User: The target is a GrpB family protein from Alphaproteobacteria: MVELTEHAPEWADQFEDEALRISRVLGDNLTSIHHIGSTAVPGLVAKPIIDLMAEVASLEACDQAQPAMQLLGYEAMGAYGIPGRRYFRKFNADRRRTHHLHVFLNGSDHAIRHLAFRDYLIAHPETAGEYGNLKRKLSKIDGGDWDSYVSGKEKFINSTERLALTWVAGRGE

The starting minibinder is: MPRLDDPAFPAFSGLSRPALRRAIQRMLELADDDPDEFRFWSQMLGAANDGDDEALERFARELQ

Modelled complex:
Amino acid sequence: MVELTEHAPEWADQFEDEALRISRVLGDNLTSIHHIGSTAVPGLVAKPIIDLMAEVASLEACDQAQPAMQLLGYEAMGAYGIPGRRYFRKFNADRRRTHHLHVFLNGSDHAIRHLAFRDYLIAHPETAGEYGNLKRKLSKIDGGDWDSYVSGKEKFINSTERLALTWVAGRGE
Amino acid sequence: MPRLDDPAFPAFSGLSRPALRRAIQRMLELADDDPDEFRFWSQMLGAANDGDDEALERFARELQ
């Protein structure tokens, strides 16, 4: 099981360093690159894996960049279950995951949902705190009670995403 | 398995049923901030629990 870690302020710097490296590889295809996931939310407990999301002009050009991404240490996984995504994963010398890169076409619904979820939790520390507490509670469940794990997480993620999308649409923020 | 938190290949055909469940559960832990990833892996876990080999094969193809 990947261990939950208290929020580390250096995660933002780790994102910026890696985003620069990825930006050099993707070049003009890159429209924007974002820190997403729990490590992007101050104060939120997270697995210490930096999730990055790149919005690009062309997924085909992203596919052509795979050899250069491999030189950065990324393994290309294709869509890996999510249509319209290119997924890359990176491990350190100890074979632990350090970064995930999610690539979508610029302005895709999936990219919008990631940003809305992140921004909502940043703007609502009480909700981020509830999520952190839920994660800690669920991390203590041995593999024998996975129905409770899936149900509890699914409810929170789905309801929070709906709130986040409504919040973004209503505020234009 | 050298990377227990990561099904390392597009085919799950070499995994025992318990190993397959553990691999999917690991992916659910990694997907906890993405509703679409969470839905994908939770549906795959359900297929594994139900013994729905046709669904499992379809999910495995989507991972290639």
């Amino acid at each position: 099981m990947v261990e939950l870690t208290e929020h580390a302020p250096e995660w933002a710097d780790q994102f910026e360093d890696e985003a620069l490296r990825i930006s050099r590889v993707l070049g003009d295809n890159l429209t924007s690159i974002h820190h997403i996931g729990s490590t992007a939310v101050p104060g939120l407990v997270a697995k210490p894996i930096i999730d990055l999301m790149a919005e690009v002009a062309s997924l085909e050009a992203c596919d052509q960049a795979q050899p250069a991404m491999q030189l950065l240490g990324y393994e290309a996984m294709g869509a890996y279950g999510i249509p319209g995504r290119r997924y890359f994963r990176k491990f350190n010398a100890d074979r632990r995951r350090t970064h995930h890169l999610h690539v979508f076409l610029n302005g895709s619904d999936h990219a919008i949902r990631h940003l809305a979820f992140r921004d909502y939790l940043i703007a609502h520390p009480e909700t981020a705190g509830e999520y952190g507490n839920l994660k800690r509670k669920l991390s203590k469940i041995d593999g024998g009670d996975w129905d409770s794990y899936v149900s509890g997480k699914e409810k929170f993620i789905n309801s929070t995403e709906r709130l986040a999308l409504t919040w973004v649409a209503g505020r234009g923020e | 398995m050298p990377r227990l938190d990561d099904p390392a290949f597009p085919a799950f055909s070499g995994l025992s049923r318990p190993a397959l469940r553990r691999a999917i559960q690991r992916m659910l832990e990694l997907a906890d901030d993405d509703p679409d990833e969470f839905r994908f892996w939770s549906q795959m876990l359900g297929a594994a629990n139900d013994g729905d080999d046709e669904a499992l094969e379809r999910f495995a193809r989507e991972l290639q």

All structures and effects on binding here are a prediction model's plausible guesses, not measurements.

With the starting design as the reference, what do the binder replacements E37T and W41Y do?

Reply: Binder E37 forms a salt bridge with target R85 and lies against I82, while W41 rests on target Y80. The variant ranks lower than the reference. T37 hydrogen-bonds to R85 and Y41 only grazes Y80, so losing the charge pair, the larger ring or both probably accounts for the drop. Neither replacement is kept.

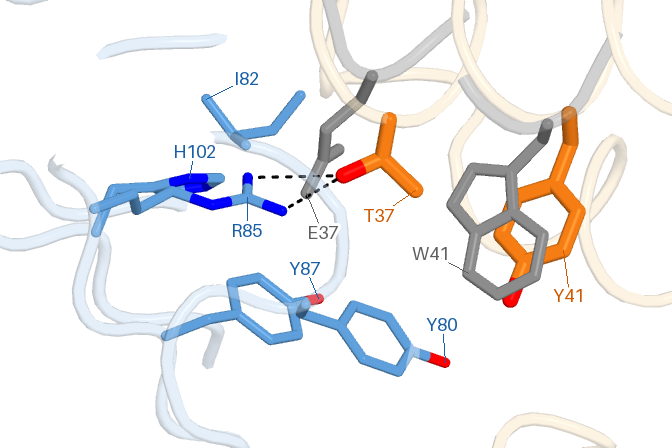
E37T and W41Y near target Y80, I82 and R85, with old side chains gray, new ones orange and target residues blue. These views use one predicted model apiece and draw its polar contacts as dashes; the discussion ignores those that don't recur across predictions.

User: What about Q25D with L28W?

Reply: Q25 and L28, in the binder's first helix, both lean on target W146, and Q25 also hydrogen-bonds to it. This pair scores far below the reference. No reliable binding pose emerges, so a disturbed fit around W146 is only a guess at the cause.

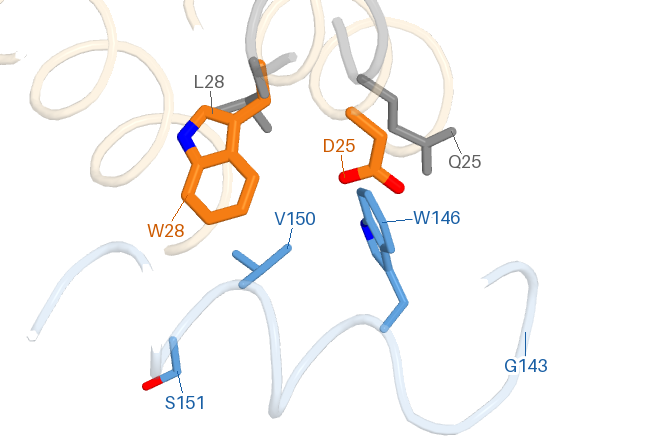
L28W and Q25D beside target W146 and V150.

User: How do D34S, F38E and E62P fare?

Reply: Binder D34 hydrogen-bonds to target H114, F38 lies along target K153, E154 and I157, and E62 shares a backbone hydrogen bond with target G81. The modelled interaction gets much weaker. S34 and P62 hardly reach their partners, although E38 pairs with K153. Proline cannot donate a backbone hydrogen bond and glutamate covers I157 poorly, so several losses may add up.

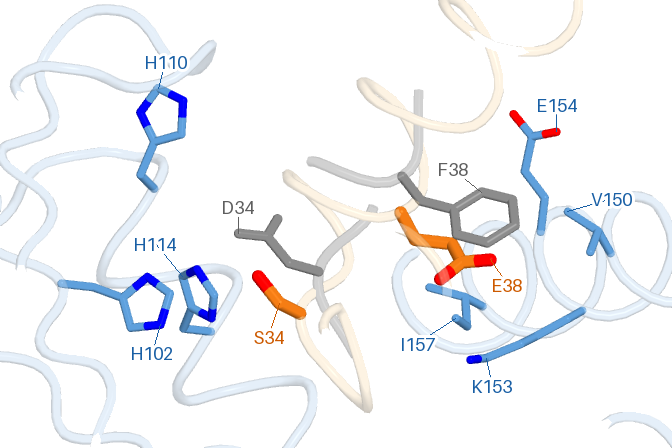
F38E and D34S with target H114, K153, E154 and I157.

User: And R26A, E29D and F40W?

Reply: Binder R26 skims target M1 and V2, E29 touches target W146, and F40 sits against target G81. In silico, the variant underperforms by a wide margin. A26 has no lasting contact, W40 hydrogen-bonds to the G81 backbone, and D29 gains a salt bridge to target K47 while binder D32 loses its own. The two acids may compete, though that hardly explains so large a fall.

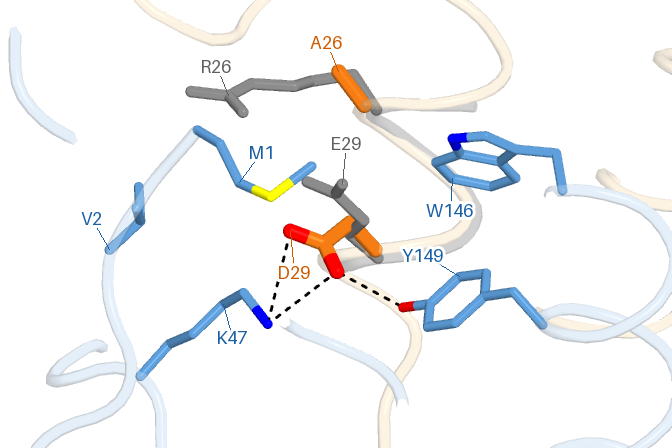
E29D and R26A near target M1, V2, K47 and W146.

User: What happens with W41V and E62T?

Reply: W41 covers target Y80, and the backbone of E62 bonds to the neighbouring G81. The result ranks far lower, and its placement is too uncertain to read contacts from. As with W41Y, a smaller side chain may leave Y80 poorly covered. Both new residues are also beta-branched, which tends to destabilize helices.

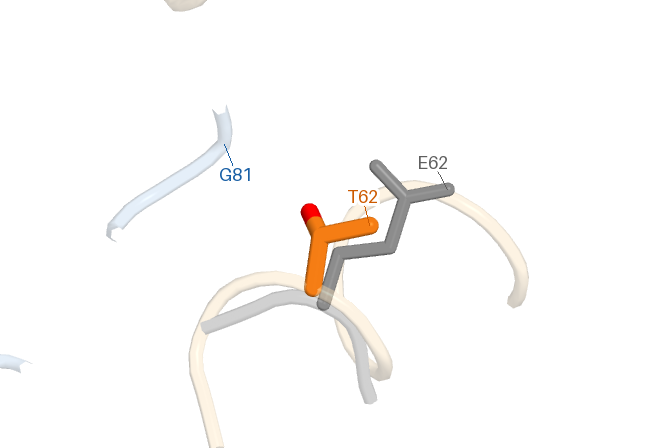
E62T beside target G81.

User: What do R3Y and A8E do?

Reply: In the binder's opening loop, R3 pairs with target E75 and touches F91, but sits near the like-charged R89, which binder A8 also brushes. The variant scores about level with the reference, which stays unchanged. Y3 makes only glancing contacts and E8 none that persist. Relief from repulsion may offset the lost salt bridge, or this site may contribute little.

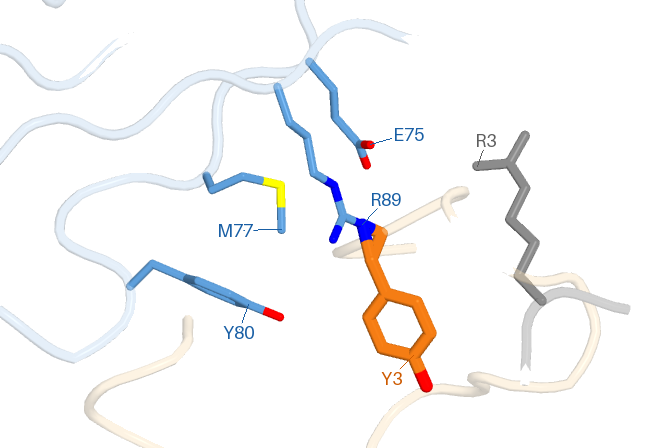
R3Y near target E75, M77 and R89, with the old binder laid onto the new pose.

User: How about E37N and F40S?

Reply: In the second helix, E37 pairs with target R85 and F40 meets target G81. These replacements underperform in silico. N37 hydrogen-bonds to target R85 and Y87 and touches Y80, while S40 loses touch with the target. As with threonine, neutral hydrogen bonds may be a poor substitute for the salt bridge, though the missing F40 ring could matter too.

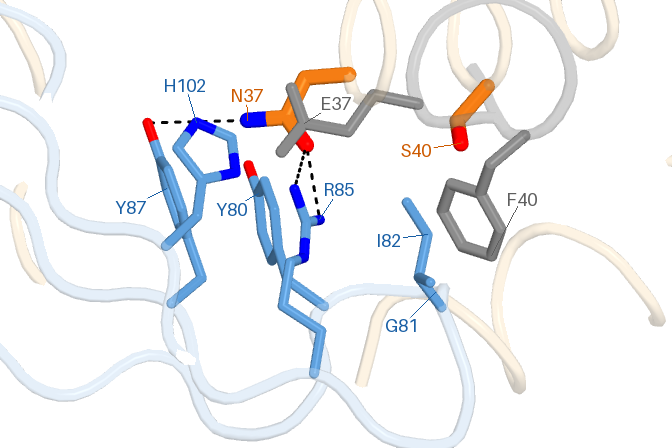
E37N and F40S with target Y80, G81, R85 and Y87.

User: What comes of F9G, D34H and F38W?

Reply: F9 has no stable partner, D34 bonds to target H114, and F38 rests on the target helix bearing K153, E154 and I157. This variant outperforms the starting design in silico and becomes the reference, with all three replacements. H34 still touches H114, reaches target I36 and H102, and hydrogen-bonds to D51. W38 extends its coverage to target V150, and G9 just brushes target Y80. Histidine plausibly suits the acidic D51 better than aspartate does, and tryptophan buries more surface, but their contributions cannot be separated.

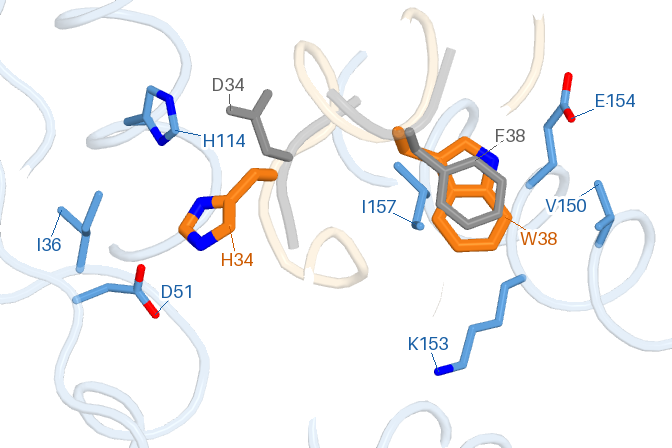
F38W and D34H among target I36, D51, H114, V150 and I157.

User: From there, what do S42A and E62A do?

Reply: S42 is in marginal contact with target E154, and E62 holds target G81 through its backbone. The ranking hardly moves, so the pair is not adopted. A42 grazes target V150 and A62 keeps the backbone bond, suggesting that the glutamate side chain is dispensable.

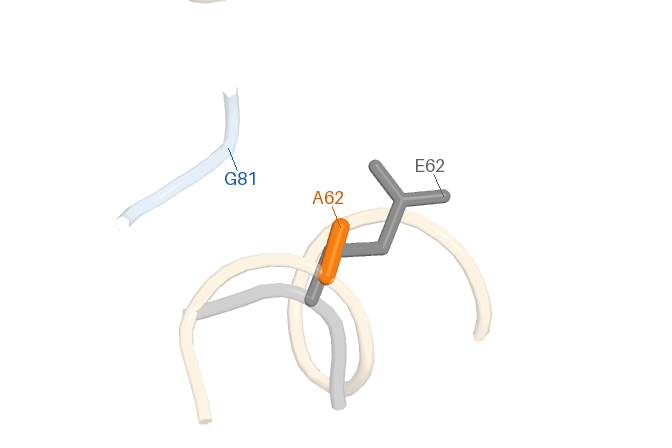
E62A next to target G81.

User: And E62A combined with D32E?

Reply: E62 has that same backbone bond. D32, ending the first helix, forms salt bridges with target K47 and K153, and its backbone bonds to target Y131. The modelled interaction gets stronger, and both replacements enter the reference. E32 retains those links and adds a salt bridge to target K135, while A62 still holds G81. Since E62A made little difference alongside S42A, the likelier cause is glutamate's longer reach into the lysine cluster.

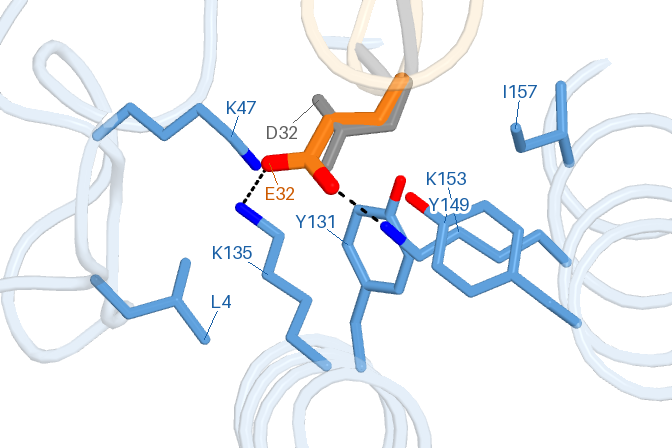
D32E among target K47, Y131, K135 and K153.

User: How does a variant with L30I, P35I and L63V compare?

Reply: L30 touches target R97, P35 nestles against target F117, I157 and E161, and L63 lies on target Y80. It scores below the reference. All three new residues keep those partners, and I35 adds target R113 and H114, so these contacts do not explain the result. Proline may be better at setting the start of the second helix.

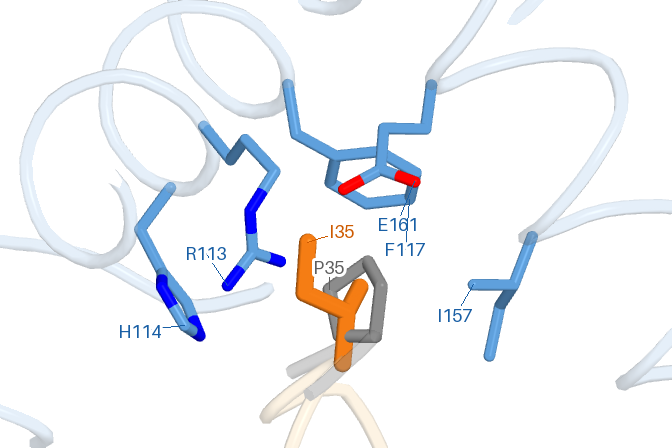
P35I with target R113, H114, F117, I157 and E161.

User: What about D6I, E29F and D33Q?

Reply: D6 pairs with target R89 and R97, and E29 touches target M1 and W146. D33 sits on target G37 and S38, hydrogen-bonding to S38 and pairing with K135. The variant ranks far lower. I6 loses both arginines, F29 leaves W146, and Q33 keeps the S38 bonds but not the salt bridge. Removing acids that face basic target residues is a likely cause, though no single replacement can be blamed.

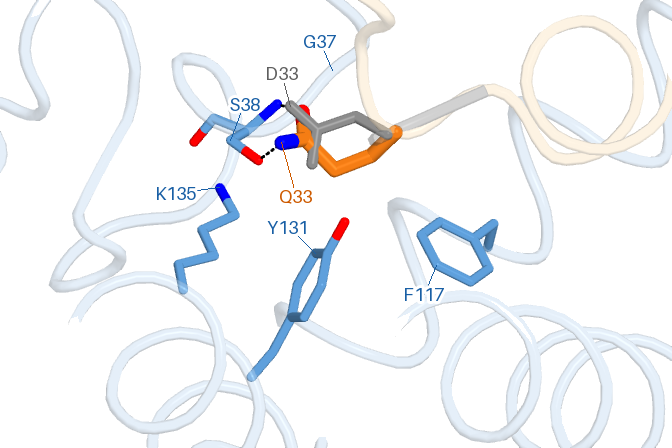
D33Q near target G37, S38, Y131 and K135.

User: What is the effect of R3F, D5S and E37R?

Reply: R3, D5 and E37 form salt bridges with target E75, R97 and R85, respectively. The modelled interaction becomes much weaker. F3 and S5 make no lasting contact, and R37 hydrogen-bonds to target Y87 but puts a positive charge beside R85. Because losing R3 is tolerated in the R3Y variant, that repulsion and the loss of D5 are the stronger suspects.

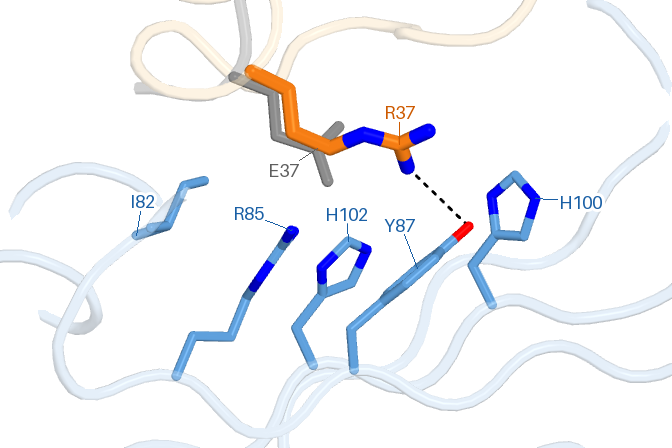
E37R beside target I82, R85 and Y87.

User: And P2A, F12Y and P35T?

Reply: P2 and F12 lightly touch target R95 and Y80, respectively, while P35 fits against target F117, I157 and E161. The combination underperforms in silico. Hydrogen bonds appear from the A2 backbone to R95, from Y12 to Y80 and from T35 to E161. However, T35 leaves F117, and binder D6 and E32 lose their salt bridges to target R97 and K153. The new bonds apparently fail to repay those losses.

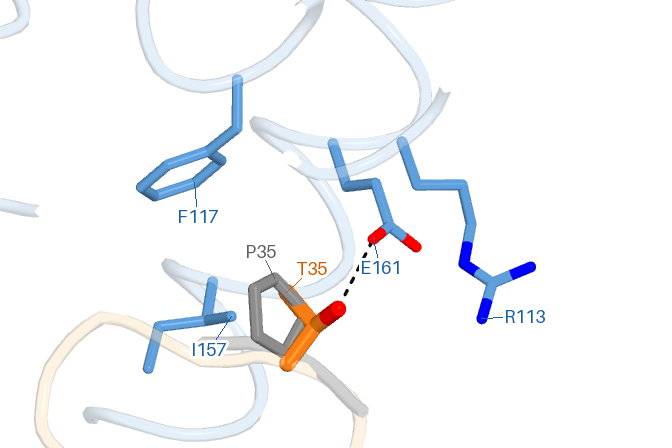
P35T near target F117, I157 and E161.

User: Where do L4V, E29H and R39F land?

Reply: L4 bonds to the backbone of target R95 and touches R96, E29 meets target M1 and W146, and R39 pairs with target E161 near the like-charged R113. They rank about even with the reference and are not carried forward. V4 and F39 disengage, while H29 hydrogen-bonds to target K47 and Y149. Gains and losses may cancel, or these positions may simply be tolerant.

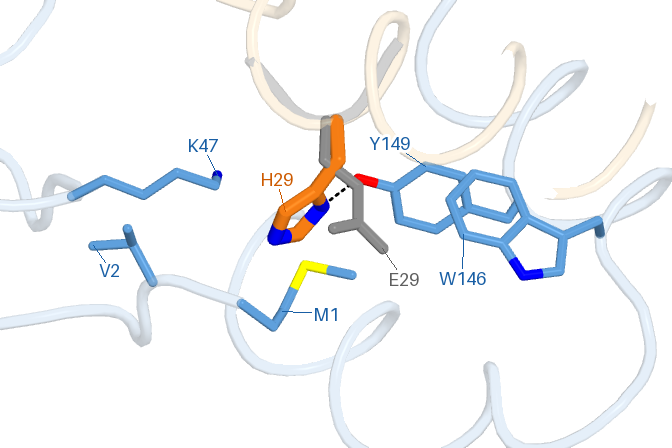
E29H with target M1, K47, W146 and Y149.

User: What if L30I and P35I come without L63V?

Reply: Again L30 starts on target R97, and P35 on target F117, I157 and E161. The pair scores below the reference, so the drop does not require L63V. Both isoleucines preserve those contacts, while binder R3 and L4 lose their links to target R95. A small shift in the binder's seating could be responsible.

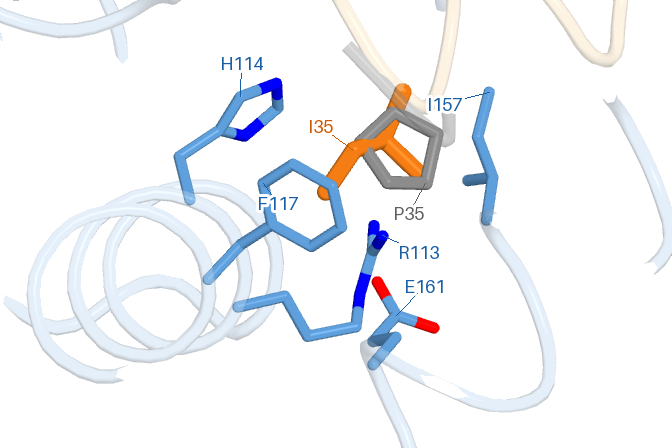
P35I against target F117, I157 and E161.

User: How do M27F and A62G do?

Reply: M27 scarcely reaches target Y80, and A62, in the third helix, has the backbone bond to target G81. Here the modelled interaction weakens. F27 settles on Y80 and G62 keeps the bond, so the local contacts offer no explanation. Glycine may loosen the helix, or the larger ring may strain the binder's fold.

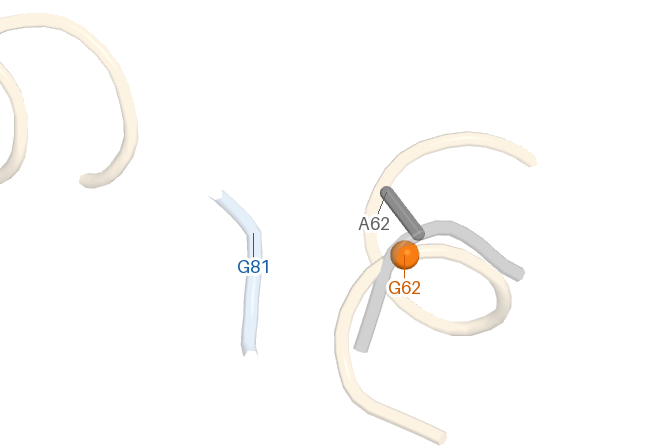
A62G beside target G81.

User: What about A8E with P35I?

Reply: A8 has no regular target contact, and P35 sits against target F117, I157 and E161. This variant ranks lower. E8 stays free and I35 adds target R113 and H114, but binder E32 loses its salt bridge to target K47, and H34 slips off target I36. With A8E seemingly harmless alongside R3Y, the likely culprit is P35I, perhaps because proline positions the preceding loop.

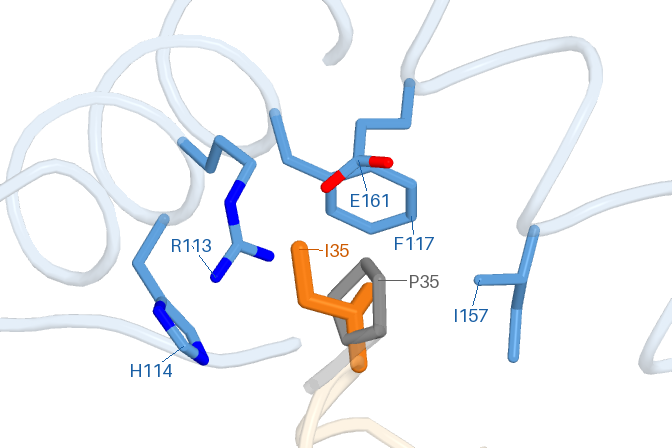
P35I among target R113, H114, F117 and I157.

User: Which design ranks highest overall, and what does this target want from a binder?

Reply: The best design carries F9G, D32E, D34H, F38W and E62A, and scores above the start with a confidently predicted interface: MPRLDDPAGPAFSGLSRPALRRAIQRMLELAEDHPDEWRFWSQMLGAANDGDDEALERFARALQ

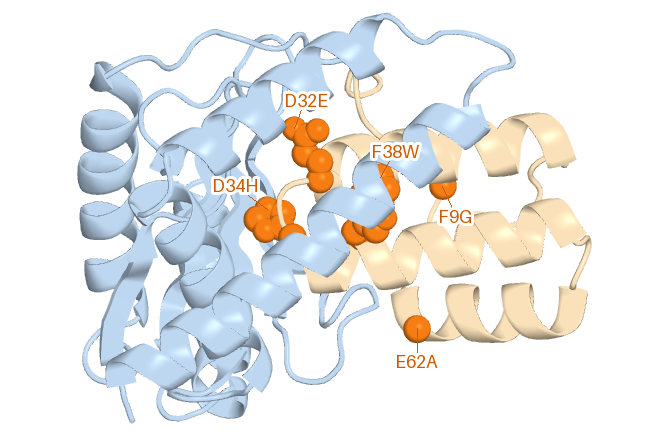
The whole final complex, with the target pale blue, the binder pale orange and side chains that differ from the start as orange spheres.

The predictions favor an interface centred on binder positions 32 to 38, with acids facing the target's basic residues: glutamate at 32 for K47, K135 and K153, aspartate at 33 for S38 and K135, and glutamate at 37 for R85. Among these, they favor histidine at 34 near target D51 and H114, proline at 35 against target F117, and tryptophan at 38 along the target helix from V150 to I157.

Around that centre, binder D5 and D6 meet target arginines, Q25 rests on target W146, and W41 and L63 cover target Y80. Position 62 bonds to target G81 through its backbone, and alanine appears sufficient there.

Since the replacements come in groups, each preference is an inference. The predictions argue against neutralizing or reversing the central acids, replacing P35, shrinking the rings at 40 and 41, or putting proline or glycine at 62. Extra contacts alone do not reliably strengthen the modelled interaction.